User: The target is a CdiI immunity protein domain-containing protein from the Rhizobium/Agrobacterium group, and the binder is a nanobody.

Target sequence: MREFVAKSPGFRAFTRAIIHDPLIFRSHDDIIDFGIGHVLHQFPDTADDLDNFLDYWLNANATDQQLEDLWAASNADFFLIGEAVRPFLARVLEMLREQRGKPSP

Starting nanobody: QVQLQESGGGLVQPGGSLRLSCAASGTTLRYSVLGWYRQAPGKERELVASIFVRGKTNYAESVEGRFTISRDNVKNTLYLQMNSLKPEDTAMYYCRDFITGSWGQGTQVTVSS

What is the site like?

Reply: It is mostly helical, with acidic Asp30 and Asp33, a stretch from Phe34 to Gln42, and a patch comprising Met95, Glu98 and Gln99. Loop residues Leu23 to Ser27 and Lys102 to Pro105 complete it. Numbering is sequential along each chain, without an antibody scheme. Every structure and effect here is computed rather than measured.

User: In the binder, CDR1's Val33 rests against target Phe34, and CDR2's Phe52 against Ile24, Phe25, Asp30 and Asp33. Is binding predicted to improve with Val33Thr and Phe52Leu?

Reply: No, it is predicted to be far worse. The variant cannot be placed reliably on the target. Losing nonpolar contact is a plausible cause, but this round cannot separate the changes.

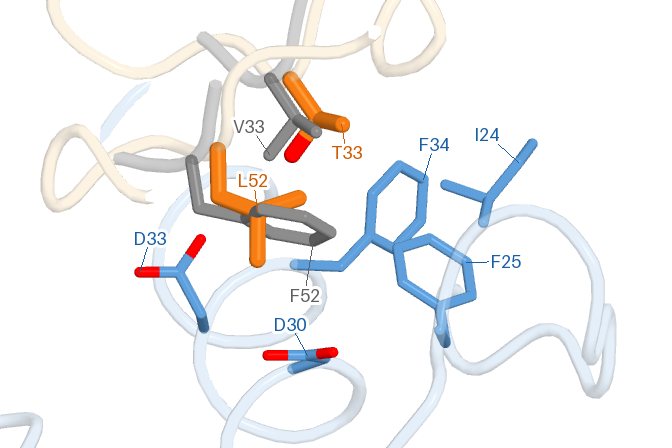
Val33Thr and Phe52Leu near target Ile24, Phe25 and Phe34, with old side chains gray, new ones orange and target residues blue. Throughout, dashed lines are the polar contacts of just the one model drawn; some don't hold up in repeat predictions, and the text doesn't count them.

User: Binder Lys56 in CDR2 forms a salt bridge with target Asp30, while Thr100 in CDR3 only grazes His41. Would Lys56Pro with Thr100Leu make binding worse or better?

Reply: Much worse, in the prediction, with no dependable placement. Proline removes the positive charge and restricts the backbone, either of which could hurt, though the leucine may contribute.

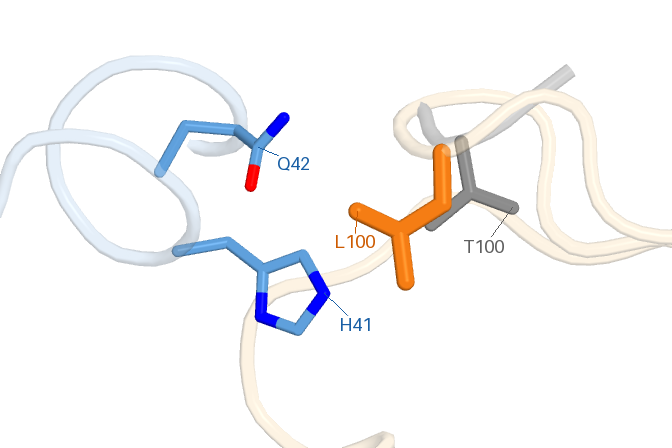
Thr100Leu beside target His41 and Gln42.

User: Binder Tyr31 in CDR1 lies against target Leu40 and His41. Arg54 in CDR2 hydrogen-bonds to Asp29's backbone and pairs with Asp30 and Asp33. True or false: Tyr31Phe with Arg54Gln strengthens binding.

Reply: True, predicted binding improves, and this becomes the current lead. Phe31 keeps the same neighbours. Gln54 retains a backbone hydrogen bond to target Asp33, bonds to Glu98 and touches Gln99. The arginine's salt bridges seem dispensable, although neither change can be credited alone.

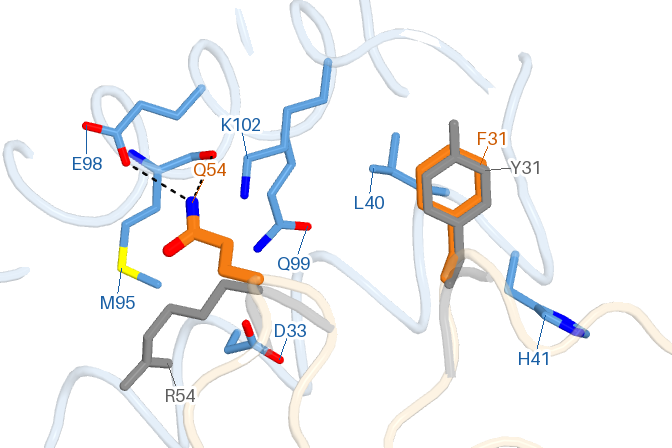
Tyr31Phe and Arg54Gln with target Asp33, Leu40, His41, Glu98 and Gln99.

User: Binder Asn58 in CDR2 touches target Arg26 and hydrogen-bonds to Asp30. Would ordering Asn58Lys give me a better binder?

Reply: No, a far worse one is expected, and its position on the target is uncertain. Lysine might suit Asp30, but it probably brings a longer, positive side chain too near Arg26.

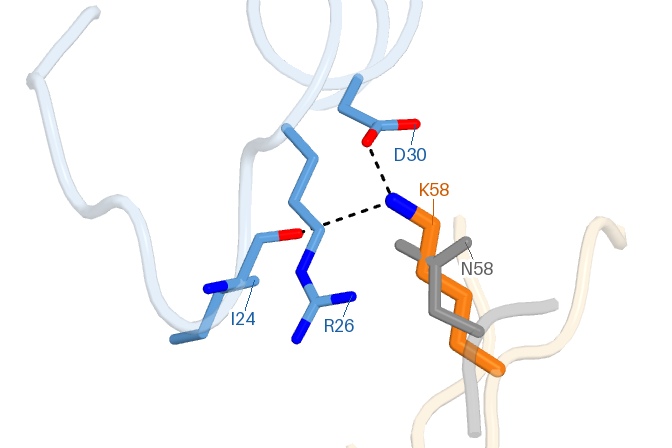
Asn58Lys with target Ile24, Arg26 and Asp30.

User: Binder Phe52 now meets target Phe25, Asp30 and Asp33. Ile99 in CDR3 nestles among Phe34, Gly37, His38, His41 and Gln42. What is the net effect of Phe52Leu with Ile99Glu?

Reply: A large predicted loss, without a trustworthy bound arrangement. Burying glutamate's charge where isoleucine sits is probably costly, and removing the aromatic ring may add to that.

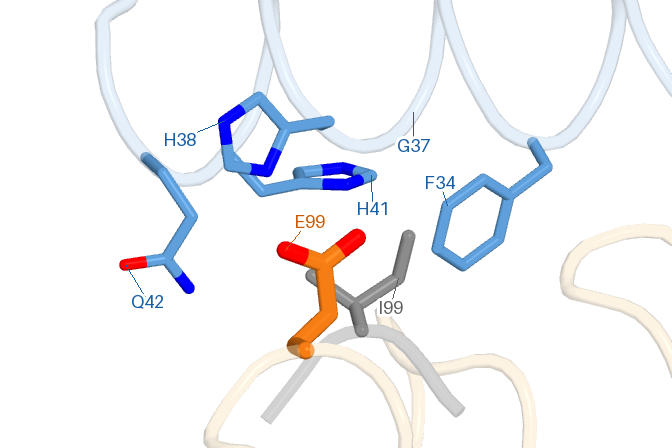
Ile99Glu among target Phe34, Gly37, His38, His41 and Gln42.

User: Binder Asn58 contacts target Arg26 and Asp30, and CDR3's Phe98 leans on Ile24 and Phe34. Does the nanobody bind better with Asn58Glu and Phe98Thr?

Reply: No, modelled binding is far worse, and no clear complex emerges. Glutamate could repel Asp30, while threonine would cover less hydrophobic surface than phenylalanine.

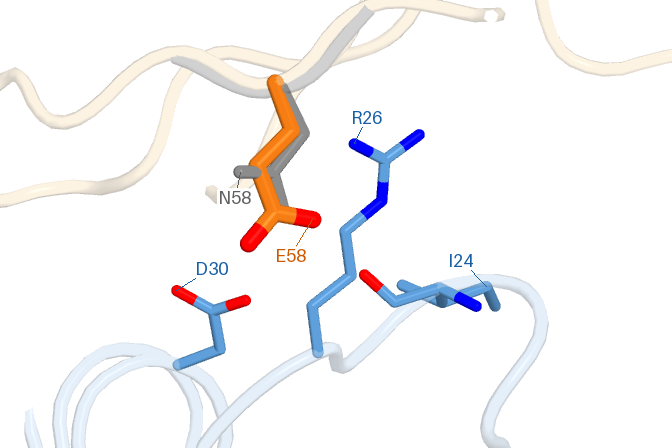
Asn58Glu laid onto the earlier design's pose, near target Ile24, Arg26 and Asp30.

User: Binder Phe31 sits against target Leu40 and His41. Hypothetically, would Phe31Asn weaken binding or strengthen it?

Reply: It is predicted to strengthen it, so the change joins the current lead. Asn31 still touches Leu40 and adds a hydrogen bond to target Gln99. Binder Arg30 also gains a bond to Lys102's backbone, and Gln54 contacts Met95. A small amide apparently uses a polar partner that phenylalanine cannot, and may let nearby residues settle closer.

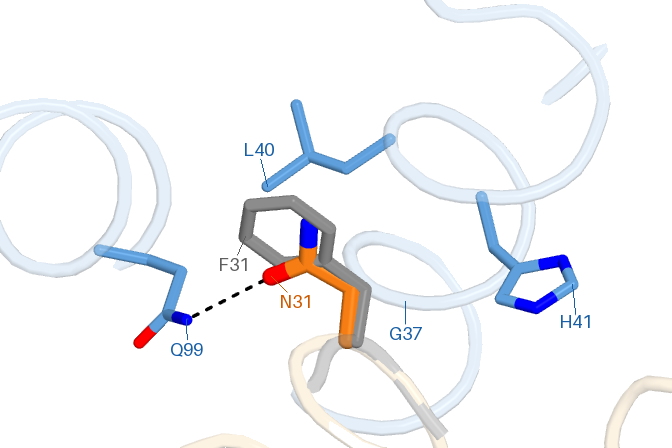
Phe31Asn with target Gly37, Leu40, His41 and Gln99.

User: Binder Thr28 in CDR1 makes a backbone hydrogen bond to target His41. Gln54 bonds to Asp33 and Met95's backbone, and touches Met95 and Gln99. True or false: Thr28Ser with Gln54Leu improves binding.

Reply: True, computed binding improves, and both changes carry forward. Ser28 and Leu54 keep the backbone bonds to His41 and Asp33, and Leu54 lies against target Met95, Glu98 and Gln99. Leucine plausibly suits methionine and the carbon portions of those polar side chains, but its contribution is not isolated.

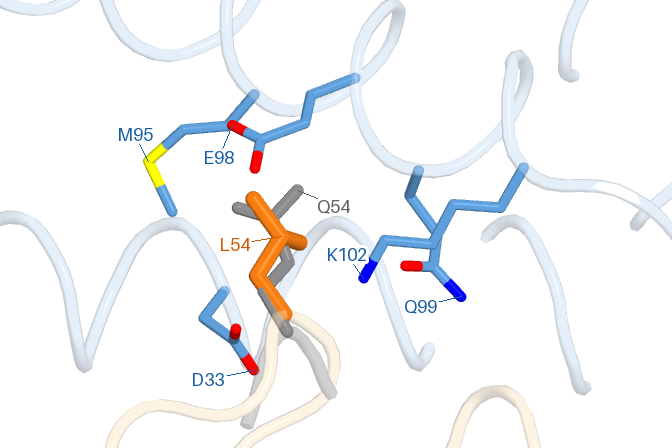
Gln54Leu with target Asp33, Met95, Glu98 and Gln99.

User: Binder Phe52 covers target Phe25, Asp30 and Asp33. Its neighbour Val53 touches Asp33 and Gln99, with a backbone bond to Asp33. Would ordering Phe52Lys with Val53Gln get me a better binder?

Reply: No, the prediction is a much worse binder with no settled position. Despite the nearby acids, this surface may need close nonpolar contact more than another positive charge.

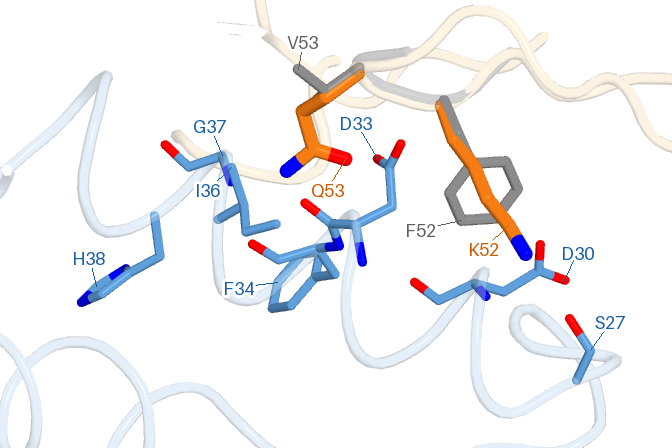
Phe52Lys and Val53Gln laid onto the earlier design's pose, near target Asp30, Asp33 and Phe34.

User: Binder Arg30 in CDR1 bonds to the backbone of target Lys102 and Pro103 and touches Pro105, while Val53 meets Asp33 and Gln99. What is the net effect of Arg30Gln with Val53Arg?

Reply: A steep loss in predicted binding, leaving the new contacts unknown. Glutamine may not reach the target's tail, and arginine may crowd the space valine fills.

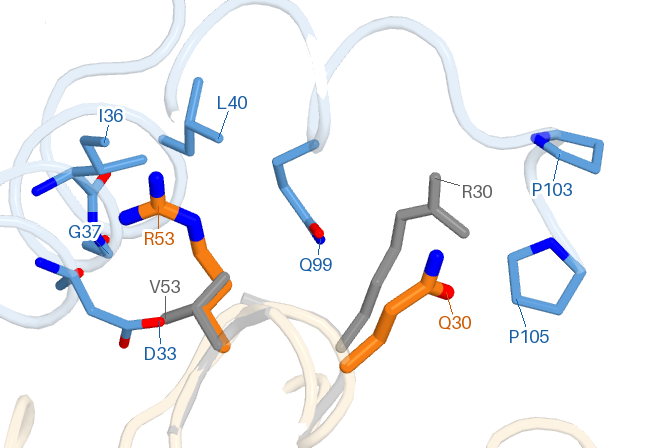
Arg30Gln and Val53Arg laid onto the earlier design's pose, near target Asp33, Gln99, Pro103 and Pro105.

User: Binder Leu54 fits against target Met95, Glu98 and Gln99. Does the nanobody bind better with Leu54Trp?

Reply: No, it is expected to bind far worse, and no reliable complex is predicted. Tryptophan is probably too bulky here, so hydrophobicity alone seems insufficient.

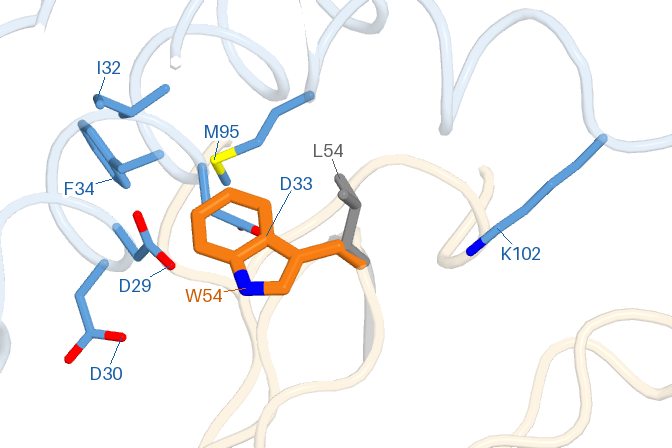
Leu54Trp laid onto the earlier design's pose, near target Asp33, Met95 and Lys102.

User: Binder Phe52 contacts target Phe25, Asp30 and Asp33, and Lys56 pairs with Asp30. Would Phe52Leu with Lys56Arg make binding worse or better?

Reply: Far worse, as modelled. Leu52 keeps those neighbours, while Arg56 forms salt bridges with target Asp29 and Asp30 and bonds to Ser27. However, the nanobody shifts. Its Thr27 and Ser28 lose their bonds to His41, and Arg30 loses Lys102. New contacts, including binder Asn31 with His41 and Val33 with Ile24, apparently fail to compensate.

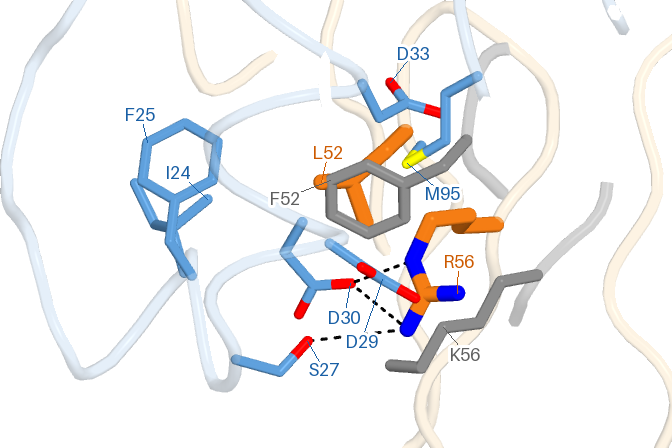
Phe52Leu and Lys56Arg with target Phe25, Ser27, Asp29, Asp30 and Asp33.

User: Binder Leu54 rests on the target's Met95 patch, and Asn58 meets Arg26 and Asp30. True or false: Leu54Ser with Asn58Lys strengthens binding.

Reply: False; predicted binding gets much weaker. Ser54 hydrogen-bonds to target Asp33 and Lys102 but leaves the patch. Lys58 forms a salt bridge with Asp30 but loses Arg26, as does the backbone of binder Tyr59. The new polar contacts seem worth less than those given up.

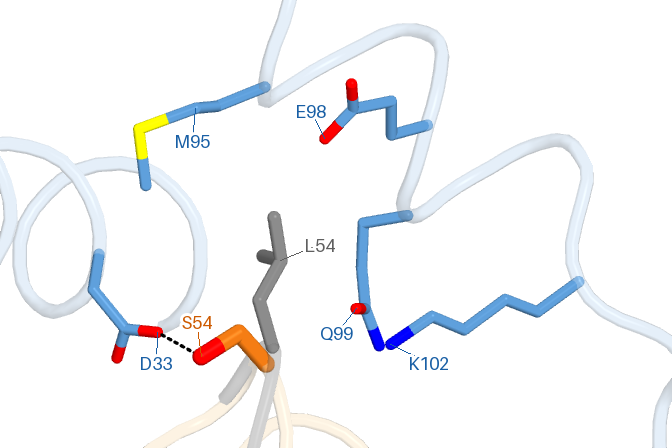
Leu54Ser with target Asp33, Met95, Glu98, Gln99 and Lys102.

User: Starting again from binder Leu54 against target Met95, Glu98 and Gln99, would ordering Leu54Ser alone give me a better binder?

Reply: No, a worse one is predicted. Serine again bonds to Asp33 and Lys102, but seems too small to cover the patch. The drop is milder than in the previous round, suggesting that Asn58Lys adds its own harm there.

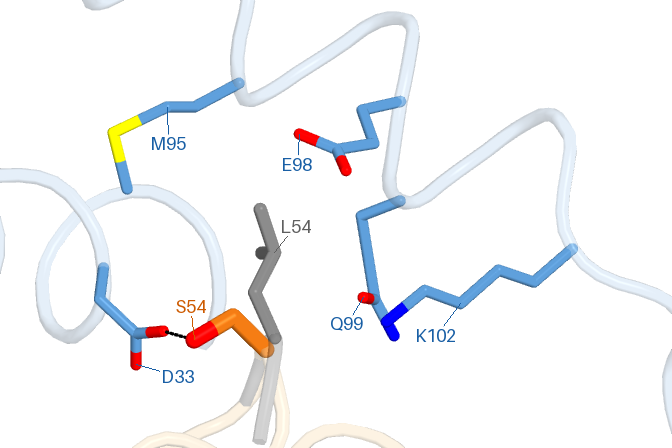
Leu54Ser beside target Asp33, Met95 and Lys102.

User: Binder Val33 touches target Phe34. What is the net effect of putting Val33Asn into the current lead?

Reply: A large net loss in computed binding, with no convincing placement. A polar amide is probably a poor partner for the aromatic ring, which also fits the round containing Val33Thr.

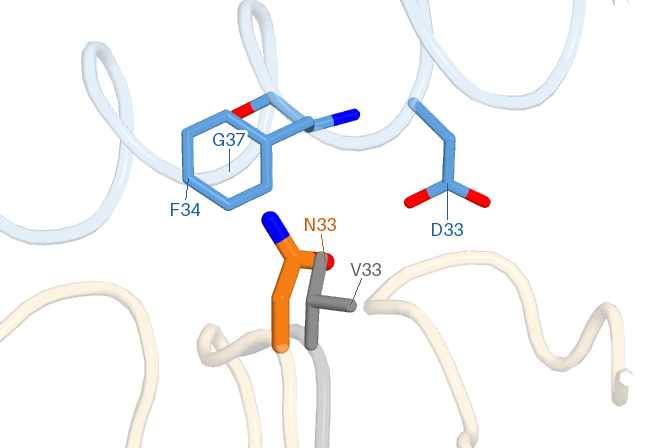
Val33Asn with target Asp33, Phe34 and Gly37.

User: Binder Arg30 holds target Lys102, Pro103 and Pro105, and Ile99 contacts Phe34, Gly37, His38, His41 and Gln42. Is binding better with Arg30Ala and Ile99Leu?

Reply: No, it is predicted to be far worse. Ala30 has no lasting contact, and Leu99 reaches only His38 and His41. Binder Ser28 loses its bond to His41, and Asn31 loses Leu40 and Gln99. Both arginine's reach and isoleucine's branching may matter, though their effects are not separated.

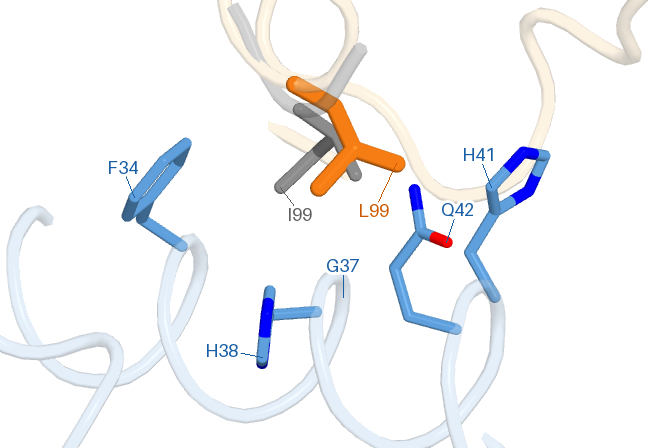
Ile99Leu among target Phe34, Gly37, His38, His41 and Gln42.

User: Which design is best overall?

Reply: The one carrying Thr28Ser, Tyr31Asn and Arg54Leu. It is predicted to bind far better than the start, with a confidently modelled interface.

Its sequence is: QVQLQESGGGLVQPGGSLRLSCAASGTSLRNSVLGWYRQAPGKERELVASIFVLGKTNYAESVEGRFTISRDNVKNTLYLQMNSLKPEDTAMYYCRDFITGSWGQGTQVTVSS

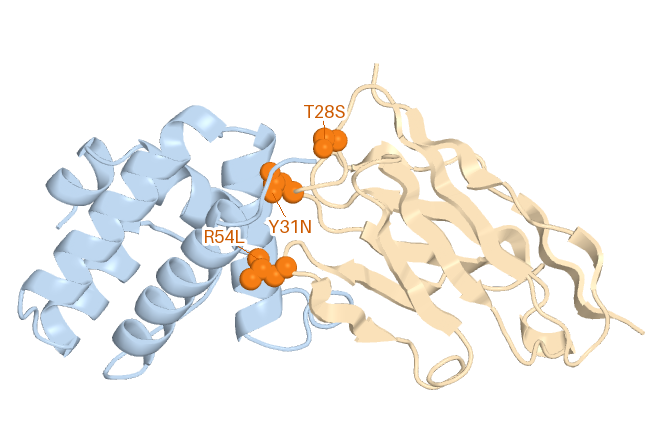
The whole final complex, with the target pale blue, the binder pale orange and side chains that differ from the start as orange spheres.

User: What does this target want from a binder?

Reply: The predictions favor a nonpolar centre, with binder Val33, Phe98 and Ile99 around target Phe34, aromatic Phe52 by Phe25, and compact Val53 by Asp33. Except for Val33, that evidence comes only from paired changes.

Around this centre, they favor a small amide at binder position 31 for target Gln99, a medium hydrophobic side chain at 54 for Met95, and neutral Asn58 between Arg26 and Asp30. Less directly, they support keeping binder Lys56 for Asp30, Arg30 for the target's tail, and the bonds from positions 27 and 28 to His41.

They disfavor polar replacements in the centre, tryptophan or serine at 54, and long charged side chains at 58. Extra salt bridges or hydrogen bonds are not expected to help when they cost the surrounding fit.